The target was the probable cyclase OtaY from Aspergillus niger: MDLKSRAETFLTTIVNRRETASIEHYLHPDAQFKHNDLPSMSTAELLAFWPQVLDESPDFRVQILATIAEGLRVWVYSRVEGRLGKGVMDDVHMLEFDGNGLLIRSRGIQREVVEEMEK

The starting binder was a nanobody, numbered here sequentially along its chain: QVQLVESGGGLVQAGGSLRLSCAASGFTDKFYRVAWFRRAPGKEREFVAAIILDEDFAFYTDSVKGRFTISRDHAKNTVSLQMNSLRPEDTAVYYCAAYGSEDPDGDDEVYWGQGTRVTVSA

Predicted structure:
Amino acid sequence: MDLKSRAETFLTTIVNRRETASIEHYLHPDAQFKHNDLPSMSTAELLAFWPQVLDESPDFRVQILATIAEGLRVWVYSRVEGRLGKGVMDDVHMLEFDGNGLLIRSRGIQREVVEEMEK
Amino acid sequence: QVQLVESGGGLVQAGGSLRLSCAASGFTDKFYRVAWFRRAPGKEREFVAAIILDEDFAFYTDSVKGRFTISRDHAKNTVSLQMNSLRPEDTAVYYCAAYGSEDPDGDDEVYWGQGTRVTVSA
């Protein structure tokens, strides 16, 4: 199973294609999702959370910049923009899959891009 | 010590409404998110709705979206779940949970109430 492609497809399907009904097919029912220092979300919470984010942020988009994988772990570096009330962000999703290709753990670290004009 | 107390449960006919409340000894800057869960007889506990407190950002499981509204009452320091268009399948014990905002290396801080019963008759 090509976990790099699966991880990239998971992120772009949710955000760019806005196919939130497809999310469940990627997720282990017992998965835990943590972003920055915020409390973890369960699979059920994440399935409810993303449709609302997308409804409030019609321009929200993700661009995959780099992906590396080792075993069942995939790290995806991406740039995100268009989230209501937030600037352009650099995001690293550290994903862990089970042996069946279901996401069981995710840690995201996100930081606003600070522009320094050297040009 | 934080304690959560749910109230507002009861018996209602299908199509009716109930308003649940979750009161804490204090909703402080410590809490990031408040959620409602429910457990029907013979089933596992399931997510219903949550609100991210600082942003008033609410989200809902599909089966209640459009019928239930979660909100924060800053004056009373409570979180409420307004339940409209109730159906028999909404029958359950409803629990509130409050989540802390700082857990970089450990388990989440989660506080649970004891639950309030909602019964929706046909």

The site had two parts. A target loop carrying Asp37, Leu38, Pro39, Ser40 and Met41, with strand residues Lys34 and Arg107 nearby, faced the binder's CDR1 and CDR3. A helical surface, where target Ala48, Phe49 and Val53 lay among polar and acidic residues, met binder Phe47 in the framework and Ile52, Phe57 and Phe59 in CDR2.

All structures and binding outcomes described here were computed, not measured. Each step altered the best design so far, called the parent sequence, and was compared with it.

The first substitution, Arg33Lys in CDR1, decreased predicted affinity and was not kept. Arginine had formed a salt bridge with target Glu45 and hydrogen bonds to the backbone of target Pro39 and Ser40. Lysine preserved the bridge and the Ser40 bond but only rested against Pro39. Its single amino group may have spanned the loop less well than the broad guanidinium.

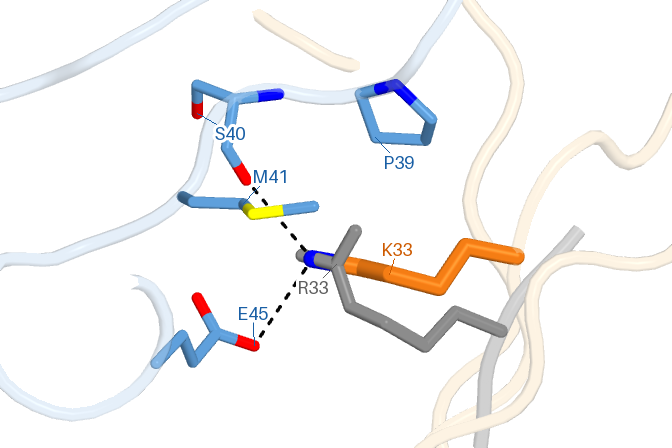
Arg33Lys is shown with the old side chain in gray, the new in orange, and target Pro39, Ser40, Met41 and Glu45 in blue. These views use one predicted model apiece and draw its polar contacts as dashes; the text goes by what most predictions agree on, which may be fewer bonds.

Thr28Ile and Tyr32Gln together increased predicted affinity, and both entered the parent sequence. Position 28 had no lasting contact with the target before or after, while glutamine lay against target Leu38 and Pro39 as tyrosine had. These contacts neither explained the gain nor assigned it to one substitution.

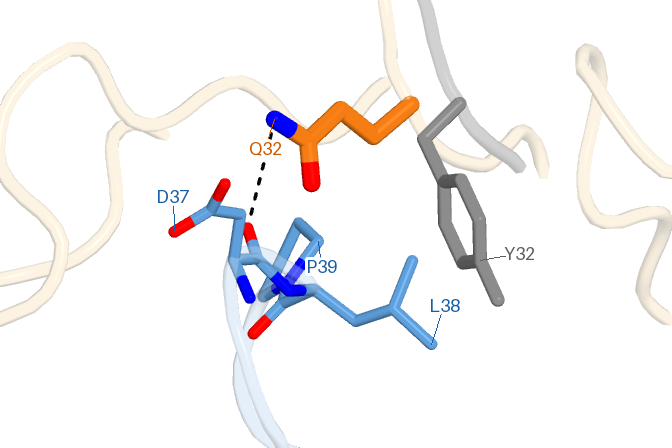
Tyr32Gln is shown beside target Asp37, Leu38 and Pro39.

With Tyr99Phe in CDR3, predicted affinity was about the same, and tyrosine was retained. Either ring packed against target Pro39, suggesting that the hydroxyl was dispensable. New contacts from binder Ser101 to target Lys34 and Pro39 brought no net benefit.

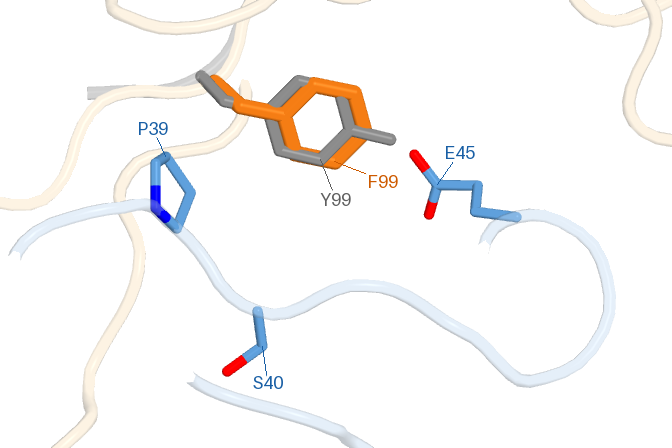
Tyr99Phe is shown with target Pro39, Ser40 and Glu45.

Pairing Arg33Lys with Pro104Asp left predicted affinity essentially unchanged, and neither was adopted. Lysine again lacked the hydrogen bond to target Pro39. Aspartate gave up proline's glancing contacts, while binder Glu102 gained a salt bridge with target Arg107, which may have offset the cost of lysine.

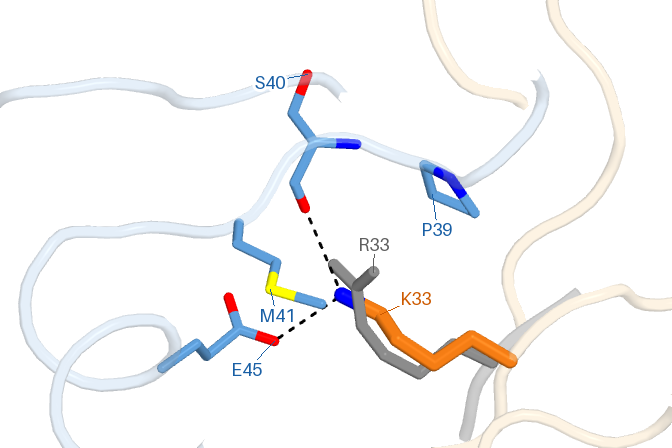
Arg33Lys is shown with target Pro39, Ser40, Met41 and Glu45.

Gly100Ser produced a slight increase in predicted affinity and was carried forward. Like glycine, serine only grazed target Pro39, but its neighbor Ser101 now packed against that proline and hydrogen-bonded to target Lys34. Replacing a flexible glycine may have acted indirectly, by steadying CDR3.

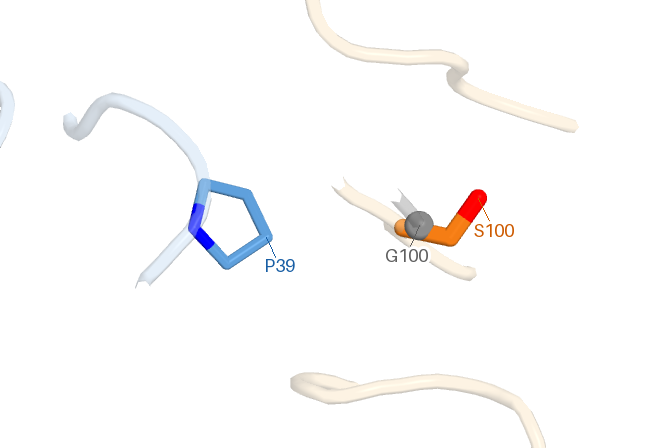
Gly100Ser is shown near target Pro39.

Ser101Val combined with Pro104Asp made little difference to predicted affinity, so the parent sequence stood. Valine exchanged the hydrogen bond to target Lys34 for additional nonpolar contact with Leu38, and position 104 lost a backbone hydrogen bond to target Arg107. Binder Glu55 gained a salt bridge with target Arg83, and the gains and losses apparently balanced.

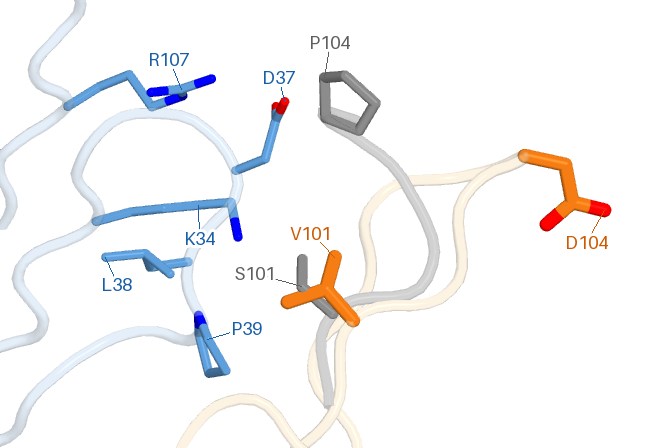
Ser101Val and Pro104Asp are shown with target Lys34, Asp37, Leu38, Pro39 and Arg107.

When Arg33Val and Ala58Leu were introduced, predicted affinity decreased, and both were discarded. The modelled nanobody adopted a different pose, with its Val33 against target Val92 and its Leu58 brushing target Glu70. Valine could supply none of arginine's polar bonds to target Pro39, Ser40 and Glu45. That was a plausible cause of the shift, although the two substitutions were not tested separately.

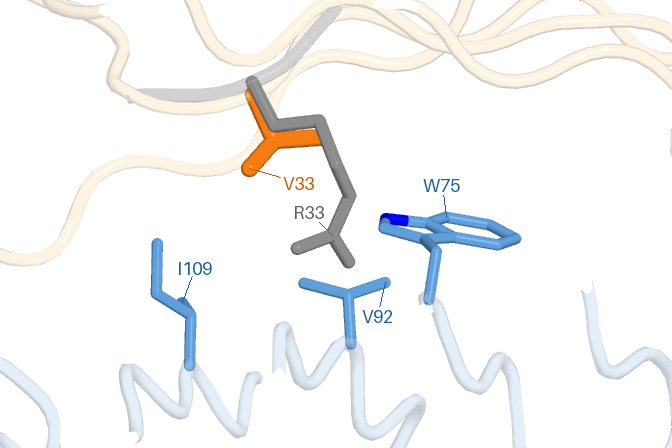
Arg33Val is shown near target Trp75, Val92 and Ile109, with the old binder laid onto the new pose.

Phe57Tyr in CDR2 left predicted affinity about level and was not retained. The ring still covered target Phe49, Gln52, Val53 and Glu56, and tyrosine added hydrogen bonds to Gln52 and Glu56, while binder Phe59 lost contact with target Gln52. Surface hydrogen bonds often replace similar bonds to water, which may be why these added so little.

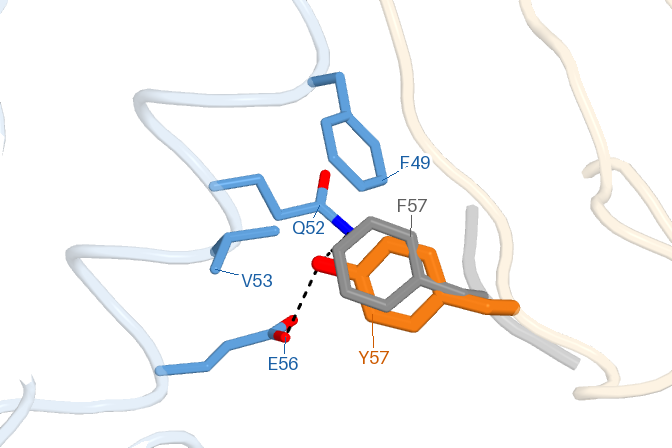
Phe57Tyr is shown with target Phe49, Gln52, Val53 and Glu56.

The reversion Gln32Tyr decreased predicted affinity, so glutamine stayed. In the parent sequence, glutamine by now hydrogen-bonded to the backbone of target Asp37. Tyrosine packed against target Leu38 and Pro39 without that bond, and binder Ser101 shifted its hydrogen bond from target Lys34 to the Asp37 backbone. Because binder Ile28 was unchanged, this step indicated that glutamine had value of its own.

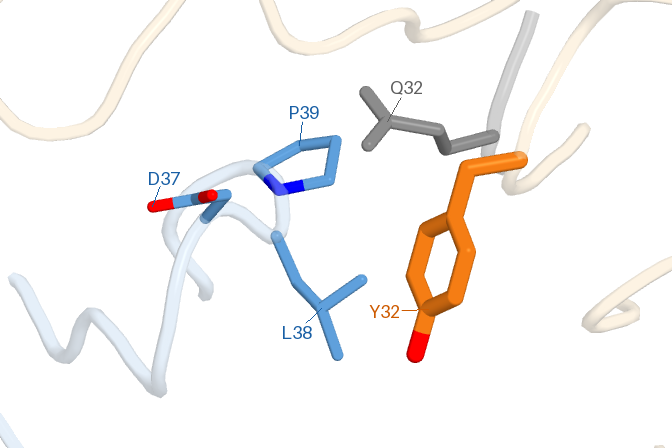
Gln32Tyr is shown beside target Asp37, Leu38 and Pro39.

After Asp108His in CDR3, predicted affinity was much as before, and the parent sequence was kept. Aspartate had made a salt bridge with target Lys34 and hydrogen bonds to Ser40. Histidine instead hydrogen-bonded to target Lys34 and the Leu38 backbone, while packing against both and Pro39. The negative charge thus seemed replaceable by another polar group able to engage the loop.

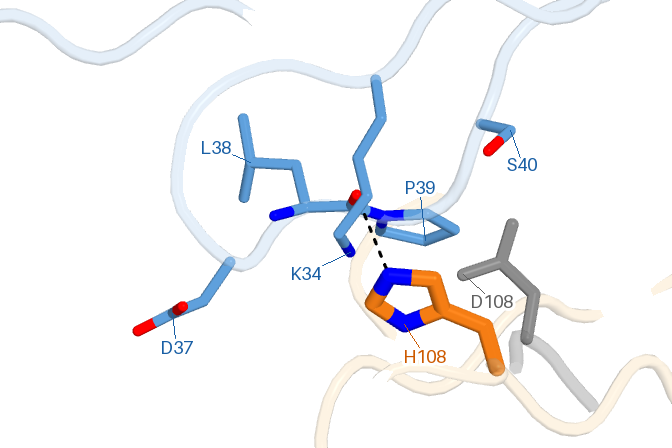
Asp108His is shown with target Lys34 and Asp37 through Ser40.

Phe57Lys together with Ser101Leu caused a large decrease in predicted affinity, and the pair was rejected. Lysine formed a salt bridge with target Glu56, but gave up the ring's broad packing and placed a positive charge near target Arg83. Leucine touched target Asp37 in place of serine's contacts with Lys34 and Pro39. Since position 101 had accepted valine, the missing ring was the likelier cause, though it was not isolated.

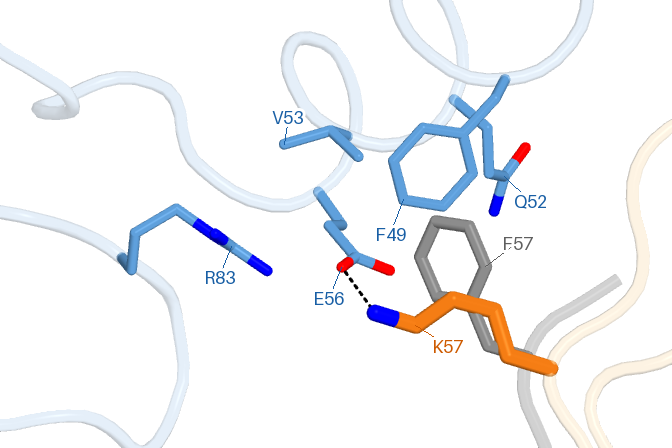
Phe57Lys is shown with target Phe49, Gln52, Val53, Glu56 and Arg83.

With Tyr99Asn, predicted affinity decreased sharply, and tyrosine remained. The small amide no longer packed against target Pro39 and scarcely reached Ser40. Although some contacts formed elsewhere, binder Arg33 lost both hydrogen bonds to the loop backbone. Aromatic rings stack well on proline, and this one probably helped hold the loop in register with Arg33.

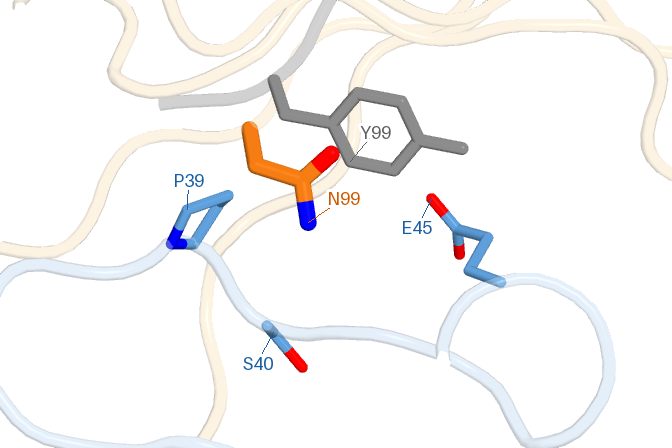
Tyr99Asn is shown with target Pro39, Ser40 and Glu45.

Tyr99His had little effect on predicted affinity and was not adopted. The imidazole lay against target Pro39, as the tyrosine and phenylalanine rings had. Taken together, the variants suggested that this position needed a flat ring and could accept a fairly polar one.

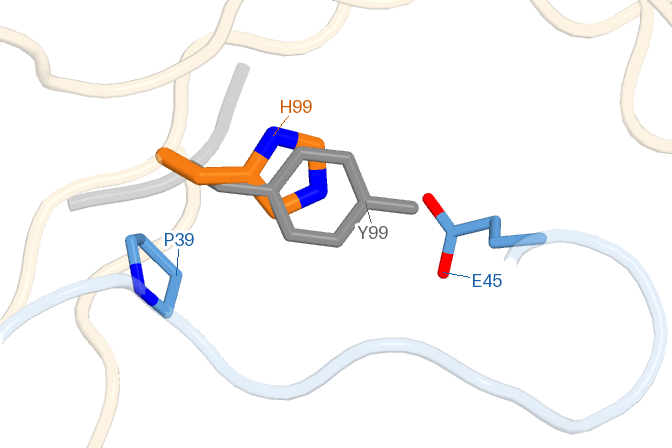
Tyr99His is shown beside target Pro39 and Glu45.

The next step joined Arg33Lys to Ser101Asn, and predicted affinity held roughly steady, leaving the parent sequence in place. Lysine once more missed the backbone of target Pro39. Asparagine kept the hydrogen bond to target Lys34 and added one to the Asp37 backbone, while the backbone of binder Gly106 also bonded to Lys34. Again, new CDR3 contacts may have compensated for lysine.

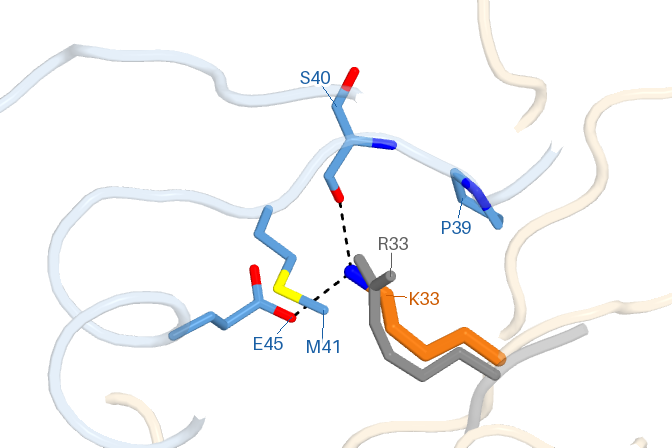
Arg33Lys is shown beside target Pro39, Ser40, Met41 and Glu45.

Gln32Met decreased predicted affinity and was set aside. Methionine lay along target Asp37, Leu38 and Pro39 but lacked glutamine's hydrogen bond to the backbone. As with tyrosine, extra packing seemed a poor exchange for the amide. That bond was unlikely to be the whole explanation, since it had vanished in several other steps without a net penalty.

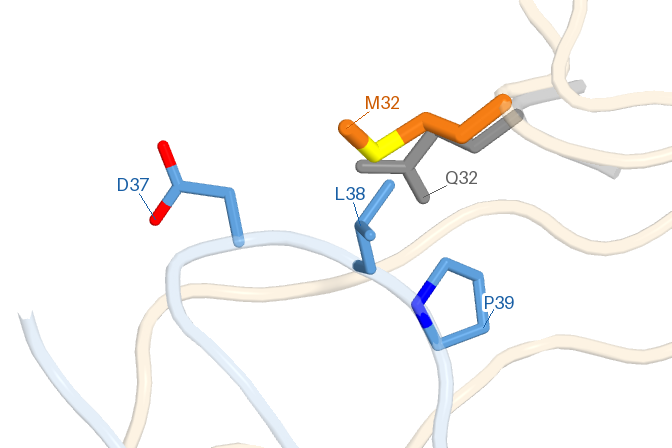
Gln32Met is shown with target Asp37, Leu38 and Pro39.

Pro104Arg scarcely moved predicted affinity, and proline was kept. The hydrogen bond from this position to target Arg107 survived, consistent with its being made by the binder's backbone. The long cationic side chain found no steady partner.

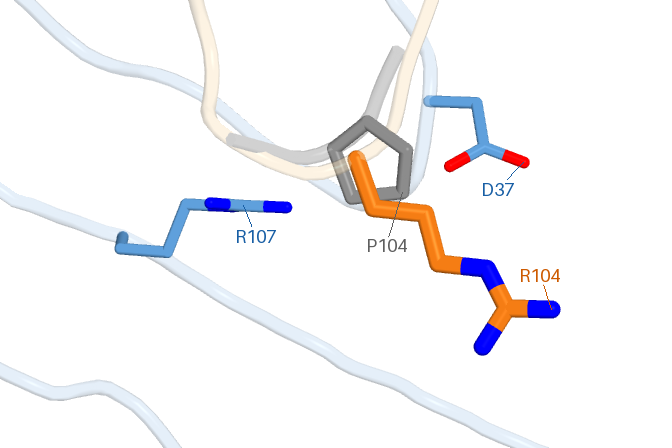
Pro104Arg is shown near target Asp37 and Arg107.

Pro104Asp on its own also left predicted affinity about the same and was not carried forward. A salt bridge with target Arg107 replaced the backbone hydrogen bond, but the carboxylate lay close to target Asp37. This patch of mixed charge appeared to reward neither sign.

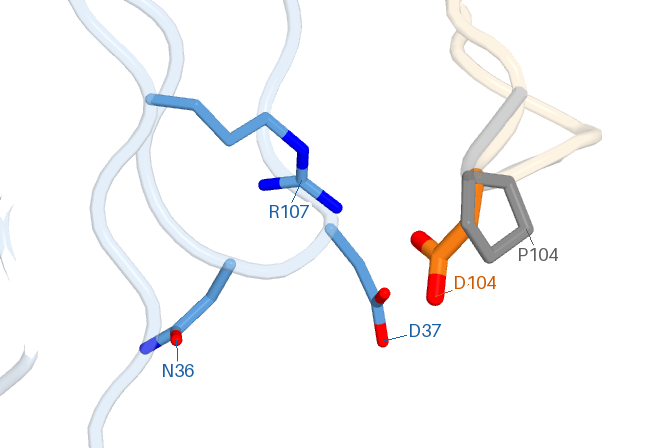
Pro104Asp is shown near target Asn36, Asp37 and Arg107.

With Ile52Gln in CDR2, predicted affinity increased slightly, and the variant became the parent sequence. Isoleucine had packed against target Phe49, whereas glutamine only skimmed target Leu38 and Met41. Binder Arg33 gained contact with Met41 and lost its salt bridge with target Glu45. These contacts offered no clear reason for the gain.

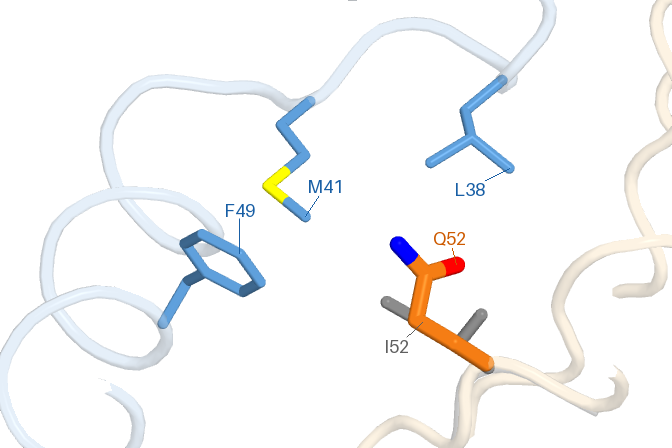
Ile52Gln is shown with target Leu38, Met41 and Phe49.

Gln52Leu at the same binder position decreased predicted affinity, and glutamine was retained. Leucine made only marginal contact with target Met41 and Phe49. Binder Arg33 recovered its bridge to target Glu45, while binder Gln32 lost its bond to target Asp37. With both aliphatic residues behind glutamine, this loosely packed position may have been better suited to a polar side chain.

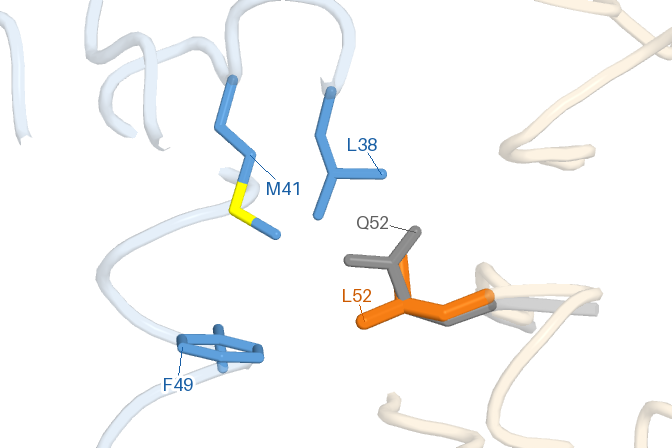
Gln52Leu is shown with target Leu38, Met41 and Phe49.

The best design carried Thr28Ile, Tyr32Gln, Ile52Gln and Gly100Ser, and showed a large increase in predicted affinity over the start, with a confidently modelled interface. Its sequence was: QVQLVESGGGLVQAGGSLRLSCAASGFIDKFQRVAWFRRAPGKEREFVAAIQLDEDFAFYTDSVKGRFTISRDHAKNTVSLQMNSLRPEDTAVYYCAAYSSEDPDGDDEVYWGQGTRVTVSA

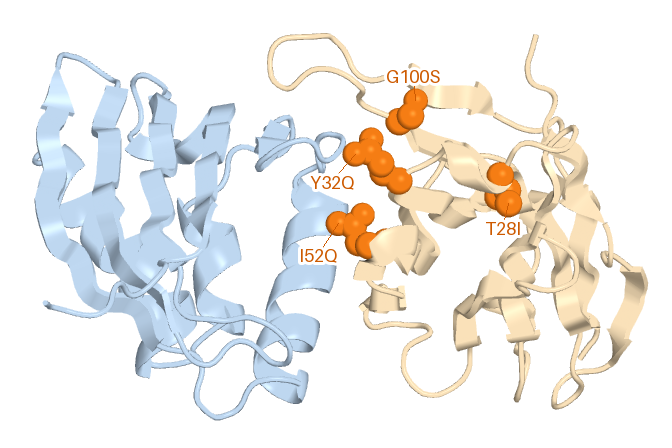
The final complex is shown with the target in pale blue, the binder in pale orange, and side chains that differ from the start as orange spheres.

At the target loop, the predictions favored an aromatic ring at binder position 99 to cover Pro39, and arginine at 33 to hydrogen-bond to the backbone of Pro39 and Ser40. Lysine at 33 broke even only alongside other substitutions, and the salt bridge to target Glu45 was absent from the best design. Glutamine was preferred at binder position 32 and, slightly, serine at 100. Binder Ser101 and Asp108 engaged target Lys34 but tolerated replacement, as did the peripheral Pro104.

On the helical surface, the favored design kept binder Phe47 against target Glu45 and Ala48, and binder Phe57 and Phe59 around target Phe49. Of these rings only 57 was varied, and tyrosine served about equally well. Salt bridges from binder Glu55 to target Arg83 and Lys86, and from binder Lys65 to target Asp55, completed the interface but were not tested directly. Glutamine was the best residue tried at binder position 52. The predictions argued against asparagine at 99, tyrosine or methionine at 32 and leucine at 52 and, less certainly because they came with second substitutions, against valine at 33 and lysine at 57.